# Substitutions in a nanobody modelled against molybdenum cofactor biosynthesis protein B

Target, molybdenum cofactor biosynthesis protein B: MRDHRKASAGGQATFAVITSSDSRTERTDESGRVATALLEGAGHRSLGRLLVPNSEGKLRAAIRGGWRRGADLVVVTGGTGAGPRDVSVQAARACADREMEGFGELFRLLSWREIGSAAMLSRAFLGLRSGRAVCVTPGSPKAVSLALRRLIVPELLHLLAQARGPR

Starting nanobody: QVQLVESGGGLVQAGGSLRLSCAASGYTSSIASMGWFRQAPGKEREGVAAMRLNDGSFLYADSVKGRFTISRDKGKNTVYLQMDSLKPEDTATYYCAAGNGDIWWSDFSQWGQGTQVTVSS

Backbone model:
């Protein structure tokens, strides 16, 4: 029997974090720093943390750029509300050729426990392309922690192994 | 041809601050991004902070952890690195760098001569 979780347990992924915001600076980007700390704490290697304006084109270029430079995972925080400048999910979806819909479902289920019906307004996305992943979370430290600690970190290496085919 | 001149390095006590500046001259119309790298003795050169000059995007290394800020002068090809809460681990030669395309560390191809930053405990 092949155990995908066991096969990936000792590995390391490379990641980048992108914060989508028109206003945050490196100093005020708490959610980006939380994302970085959680992934580094799980043994993964960072390529750095980008701050990118709320522009779908710039976000797509940043996601693809991170993948080209060796990121196995790109995490995008912010830009997930209902407003016209909230384009992060659209950007990530345009880069991916496969969505893992269960991520968003579970994120909102867990979020429901914290914020009730407001979870309906929280968009989250996990997509794949060519054995690499992009994950979009809302831009609060709590939302980042929920998505990464509870869902992405436990399954990341397993997800990547499956995305790249049988061992 | 682009020339990059760094200034502002020096000796500072731990907890202190320094502001580095880098002026670009020569054929600067091709510069799309500018950034800062550093190299401590016996270590590989590593990226610190970078920015795209015209689109509001920034890249930061995780090691700076909110202590360093890159900025620029409007209308000039001069970038700054504000370094606060300095630690002895920040001791290195700091290099200004320029690139003509993207913002990632591997996209920088033109380099200044470097300025020394020494942080004493």
């Amino acid at each position: 029997m092949r155990d995908h979780r066991k096969a990936s347990a000792g590995g390391q992924a490379t990641f980048a974090v992108i914060t989508s915001s028109d206003s945050r600076t490196e100093r005020t980007d708490e959610s980006g720093r939380v994302a970085t700390a959680l992934l580094e704490g799980a043994g993964h290697r960072s390529l750095g943390r980008l701050l990118v304006p709320n522009s779908e084109g710039k976000l797509r270029a940043a996601i693809r750029g991170g993948w080209r430079r060796g990121a196995d995972l790109v995490v995008v925080t912010g830009g997930t509300g209902a407003g016209p400048r909230d384009v992060s999910v659209q950007a990530a979806r345009a880069c991916a050729d496969r969505e893992m819909e269960g991520f968003g479902e579970l994120f909102r289920l867990l979020s429901w426990r914290e914020i009730g019906s407001a979870a309906m307004l929280s968009r989250a996305f996990l997509g794949l392309r060519s054995g690499r992943a992009v994950c979009v979370t809302p831009g609060s430290p709590k939302a980042v922690s929920l998505a990464l600690r509870r869902l992405i970190v436990p399954e990341l290496l397993h997800l990547l192994a499956q995305a790249r085919g049988p061992r | 041809q682009v020339q990059l001149v760094e200034s502002g390095g020096g000796l500072v006590q731990a907890g202190g601050s320094l502001r580095l500046s880098c002026a670009a001259s020569g054929y600067t119309s091709s510069i799309a991004s500018m950034g800062w790298f550093r190299q401590a003795p016996g270590k590989e050169r590593e990226g610190v902070a970078a920015m795209r000059l015209n689109d509001g995007s920034f890249l930061y290394a995780d090691s700076v952890k909110g202590r360093f800020t890159i900025s620029r002068d409007k209308g000039k090809n001069t970038v700054y690195l504000q370094m606060d809460s300095l630690k002895p681990e920040d001791t290195a030669t700091y290099y200004c760098a320029a690139g003509n395309g993207d913002i990632w560390w591997s996209d920088f191809s033109q380099w200044g001569q470097g300025t020394q930053v020494t942080v004493s405990s």

Residues are numbered sequentially along each chain, not by an antibody convention. Every structure and outcome here was computed, and none was measured.

The site comprised a target strand, Arg49 to Val52, with its flanking loop residues and neighbouring helices. The binder's CDR2 residue Phe58 and framework residue Tyr60 made backbone hydrogen bonds to target Leu51 and Arg49, respectively. From CDR3, Trp104 lay against target Ala16, Leu50, Gly65, Gly66 and Arg69. Each candidate was compared with the working design, the best found up to that point.

## Thr for Ser57, Thr for Phe58, Phe for Trp105

Change: threonine in place of both Ser57 and Phe58, and phenylalanine in place of Trp105. Predicted effect on the binder's hold: much looser. No reliable complex emerged. Trp105, in CDR3, had hydrogen-bonded to the backbone of target Leu47, which a phenylalanine ring cannot do, but no single substitution could be blamed.

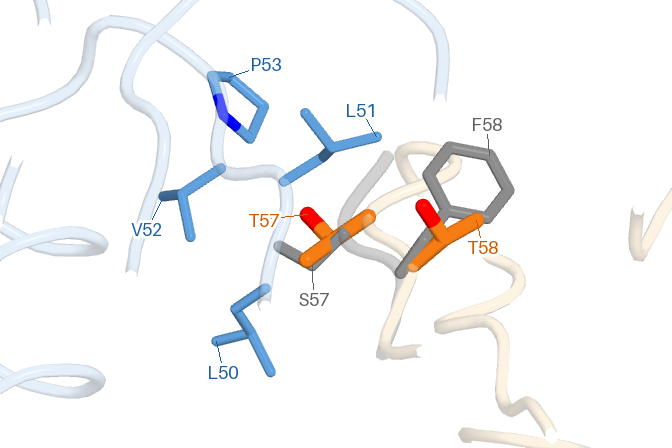
Threonine in place of binder Phe58 and Ser57 near target Leu50 to Pro53, with old side chains gray, new ones orange and target residues blue. Dashes in these pictures mark polar contacts in a single prediction; the text goes by what most predictions agree on, which may be fewer bonds.

## Thr for Ser57

Threonine in place of Ser57, alone, yielded a binder predicted to grip far more firmly. Serine had brushed target Leu51, Val52 and Pro53; threonine also reached Leu50. So small a contact hardly explained the gain, but β-branched threonine favors extended backbone and may have steadied CDR2 along the target strand. This candidate became the working design.

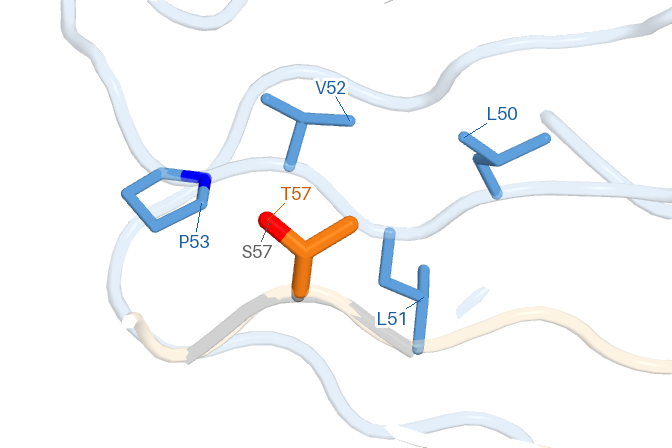
Threonine in place of binder Ser57, beside target Leu50, Leu51, Val52 and Pro53.

## Glu for Asp102

With glutamate in place of Asp102 in CDR3, predicted affinity fell. Both acids only grazed target Arg69, so the longer side chain gained nothing visible, and the contacts left the decline unexplained. Asp102 stayed.

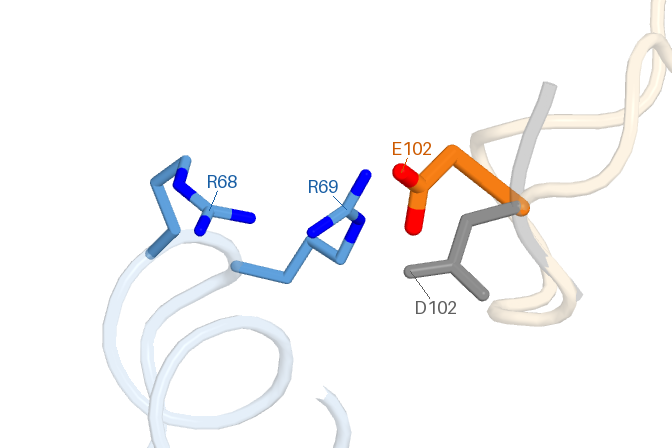
Glutamate in place of binder Asp102, near target Arg68 and Arg69.

## Thr for Asp55

Threonine in place of Asp55 in CDR2 made the predicted hold much looser. Like aspartate, it rested against target Lys58 and made a backbone hydrogen bond to it. The likely difference was the loss of a negative charge beside the positive lysine. Asp55 was retained.

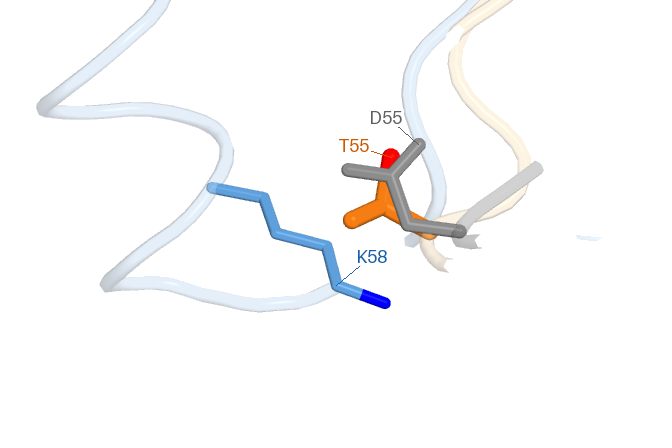
Threonine in place of binder Asp55, beside target Lys58.

## Tyr for Asp55, Tyr for Phe58, Leu for Ile103

Tyrosine in place of both Asp55 and Phe58, with leucine in place of Ile103, yielded a binder expected to grip far less firmly. It could not be placed with confidence. Phe58 had leaned on target Leu51, and Ile103 had skimmed target Leu50. Removing the charge at 55 was a plausible cause, though not a separable one.

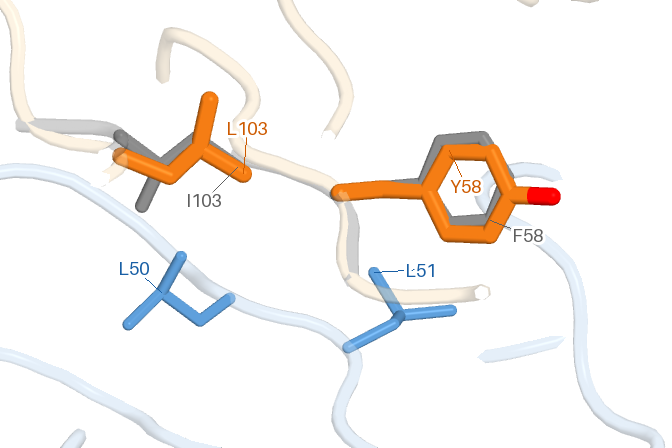
Tyrosine in place of binder Phe58 and leucine in place of Ile103, near target Leu50 and Leu51.

## Ser for Asp55, Arg for Trp105

For the candidate with serine in place of Asp55 and arginine in place of Trp105, predicted affinity fell sharply. Its position on the target was uncertain. It lacked the acid beside target Lys58 and carried a flexible cation where an indole had bonded to target Leu47; either might have hurt.

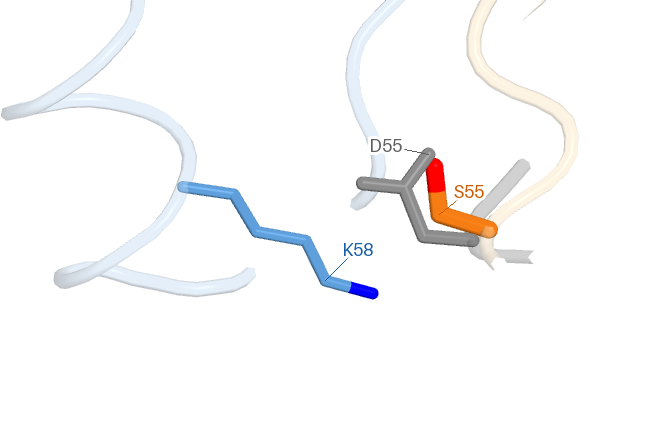
Serine in place of binder Asp55 near target Lys58, with the variant laid onto the earlier design's pose.

## Gly for Asp55, Val for Leu59

Change: glycine in place of Asp55 and valine in place of Leu59. Predicted hold: much looser. Again no dependable arrangement was found. Besides the lost charge, the shorter valine may have covered target Gly48 and Leu50 less well than leucine had. The working design still differed from the start only by Thr57.

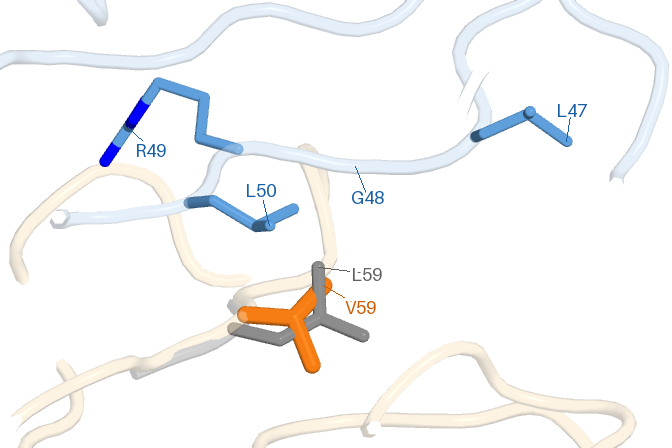
Valine in place of binder Leu59, near target Leu47, Gly48, Arg49 and Leu50.

## Lys for Arg52, Asp for Gly56

Lysine in place of Arg52 and aspartate in place of Gly56 yielded a binder predicted to grip more firmly. Neither residue at 52 made lasting target contact, and position 56 touched target Leu51 and Pro53 only lightly, before and after. However, the neighbouring Asp55 traded its backbone hydrogen bond to target Lys58 for a salt bridge, suggesting an indirect benefit through CDR2. Both substitutions were carried forward.

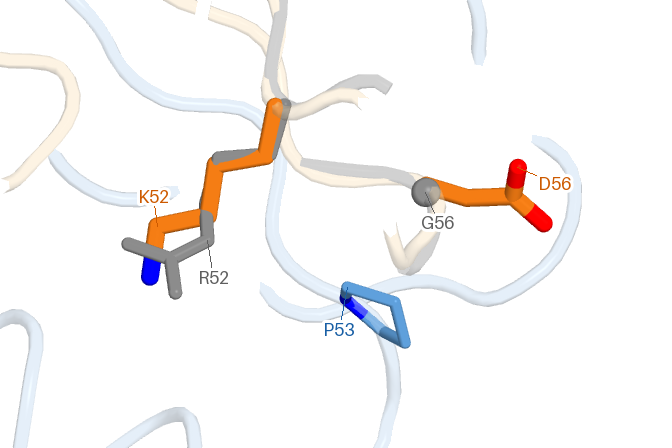
Aspartate in place of binder Gly56 and lysine in place of Arg52, with target Pro53.

## Ser for Gly99, Asp for Gly101, Thr for Ser109

With serine in place of Gly99, aspartate in place of Gly101 and threonine in place of Ser109, predicted affinity rose. None of these CDR3 positions had been in steady contact with the target. Asp101 now formed a salt bridge with target Arg69, already a partner of binder Asp107, while the other two remained unengaged. Replacing glycines may also have stiffened the loop, so the bridge could not take sole credit. All three entered the working design.

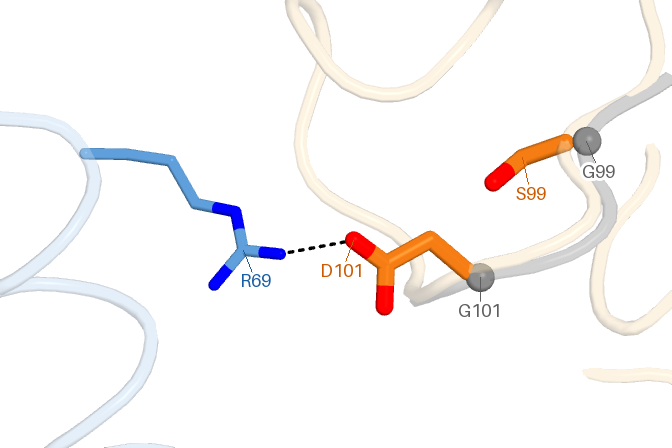
Aspartate in place of binder Gly101 and serine in place of Gly99, with target Arg69.

## Thr for Phe58, Phe for Trp105

Threonine in place of Phe58 and phenylalanine in place of Trp105 loosened the predicted hold. Thr58 kept the backbone bond to target Leu51 but lost the packing against it, and Phe105 merely brushed target Leu47 without a hydrogen bond. Gains elsewhere, including a salt bridge from binder Asp84 to target Arg27, apparently did not compensate. The pair was dropped.

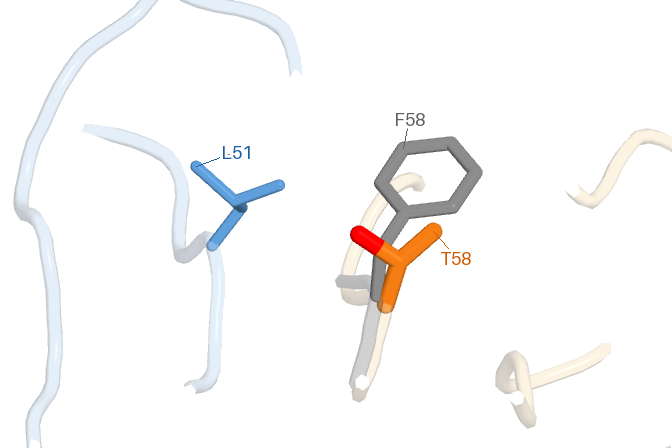
Threonine in place of binder Phe58, beside target Leu51.

## Tyr for Ser106

Tyrosine in place of Ser106 yielded a binder expected to grip far less firmly. Serine had lightly touched target Arg69, whereas tyrosine found no steady partner. That loss seemed too small to explain the result; the bulky ring may have disturbed CDR3 between Trp105 and Asp107. Ser106 stayed.

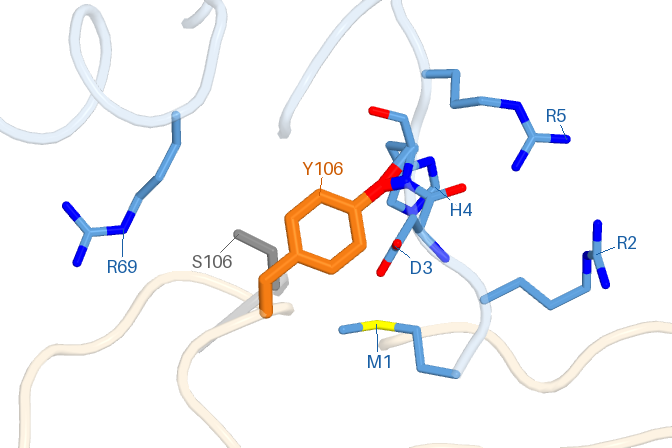
Tyrosine in place of binder Ser106, with target Met1 to Arg5 and Arg69.

## Thr for Leu53, Gly for Asp56, Ser for Asp101

With threonine in place of Leu53, glycine in place of Asp56 and serine in place of Asp101, predicted affinity stayed about level. Position 53 remained out of contact, and 56 kept its light touch. The bridge from 101 to target Arg69 vanished, and Asp55 reverted from a salt bridge to a backbone bond with target Lys58. Either those bridges mattered less than they appeared to, or something offset their loss. The working design was unchanged.

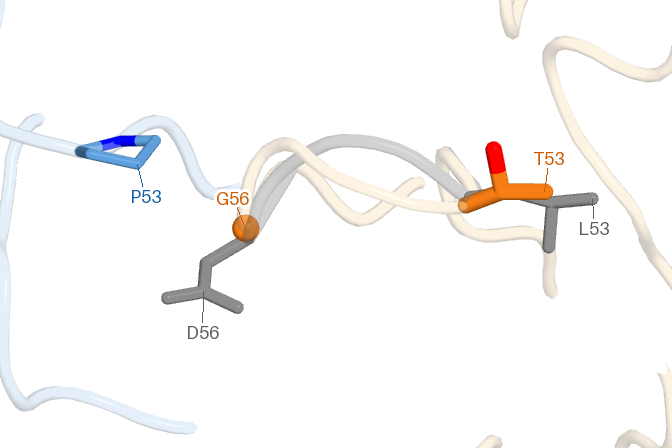
Glycine in place of binder Asp56 and threonine in place of Leu53, with target Pro53.

## Pro for Asp107

Change: proline in place of Asp107. Predicted hold: much looser. No convincing complex remained. Proline removed the acid that had paired with target Arg69 and also restricted the backbone, so lost charge, loop distortion or both could have been responsible. Asp107 was kept.

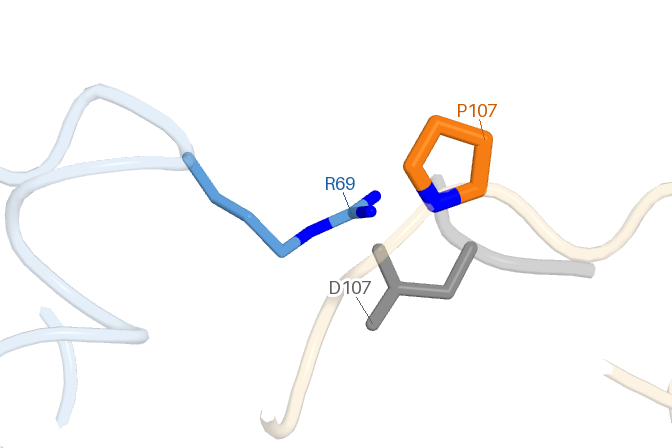
Proline in place of binder Asp107, near target Arg69.

## Ser for Asp56

Serine in place of Asp56 yielded a binder predicted to grip about as firmly. Both residues just skimmed target Leu51 and Pro53, suggesting that this position, unlike 55, did not need a charge. With nothing gained, Asp56 stayed.

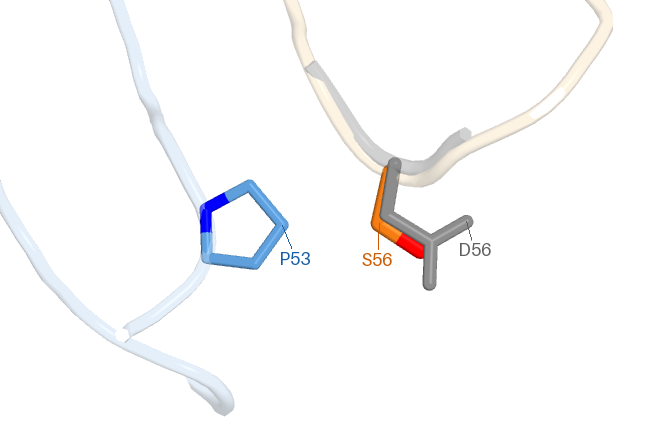
Serine in place of binder Asp56, near target Pro53.

## Asn for Thr57, Leu for Phe58, Phe for Leu59

With asparagine in place of Thr57, leucine in place of Phe58 and phenylalanine in place of Leu59, predicted affinity fell steeply. Asn57 grazed target Lys58 but no longer Leu50. Leu58 kept the backbone bond to target Leu51 without packing against it, while Phe59 extended its coverage to target Leu47. Binder Asp56 and Ile103 also packed more closely, so added contact did not ensure a better fit. The candidate was set aside.

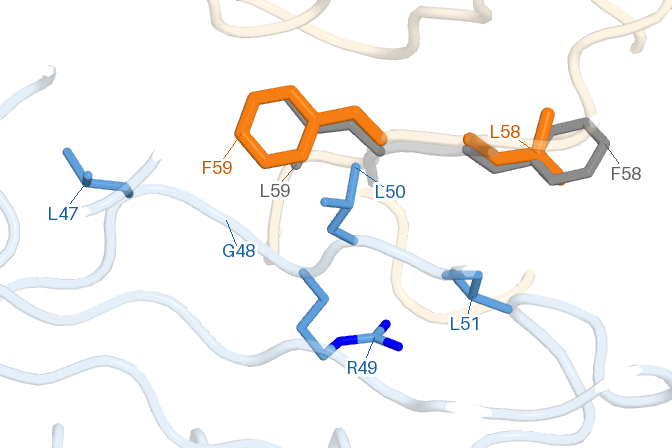
Phenylalanine in place of binder Leu59 and leucine in place of Phe58, along target Leu47 to Leu51.

## Tyr for Phe58, Trp for Asp101, Met for Trp105

Tyrosine in place of Phe58, tryptophan in place of Asp101 and methionine in place of Trp105 made the predicted hold much looser. The model gave no trustworthy placement. The substitutions added a hydroxyl near target Leu51, removed an acid near Arg69 and eliminated the side-chain donor to Leu47. Their effects could not be separated, and none was adopted.

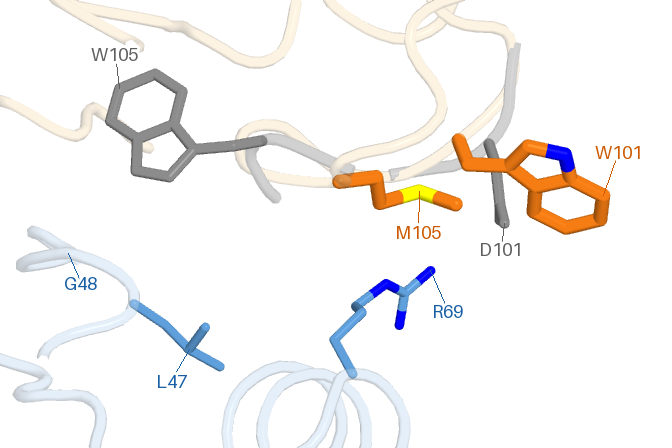
Tryptophan in place of binder Asp101 and methionine in place of Trp105, laid onto the earlier design's pose near target Leu47, Gly48 and Arg69.

## The resulting design and its interface

The best design overall carried Lys52, Asp56, Thr57, Ser99, Asp101 and Thr109. It had a confidently modelled interface and was predicted to bind far better than the starting nanobody.

Final sequence: QVQLVESGGGLVQAGGSLRLSCAASGYTSSIASMGWFRQAPGKEREGVAAMKLNDDTFLYADSVKGRFTISRDKGKNTVYLQMDSLKPEDTATYYCAASNDDIWWSDFTQWGQGTQVTVSS

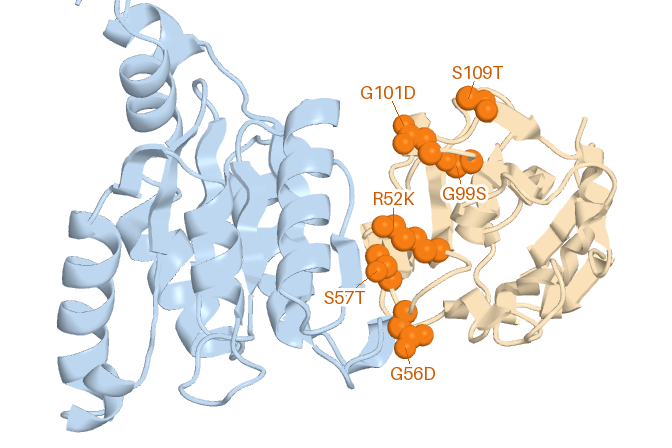
The final complex, with the target pale blue, the binder pale orange and side chains that differ from the start as orange spheres.

The predictions favored a binder that paired its backbone with target Arg49 and Leu51 through Tyr60 and Phe58, with hydrophobic Phe58 and Leu59 covering that strand. Threonine at 57 gave the only gain traceable to one substitution. In CDR3, Trp104 supplied broad packing and Trp105 a hydrogen bond to target Leu47, although Trp104 was never varied and positions 58, 59 and 105 changed only in combinations.

The predictions also favored aspartate at 55, facing target Lys58, and at 107, facing target Arg69. An acid at 101 appeared optional, and position 56 tolerated small residues with or without charge. They argued against neutral residues at 55, glutamate at 102, a bulky ring at 106, proline at 107, and combinations that gave up Phe58 or Trp105.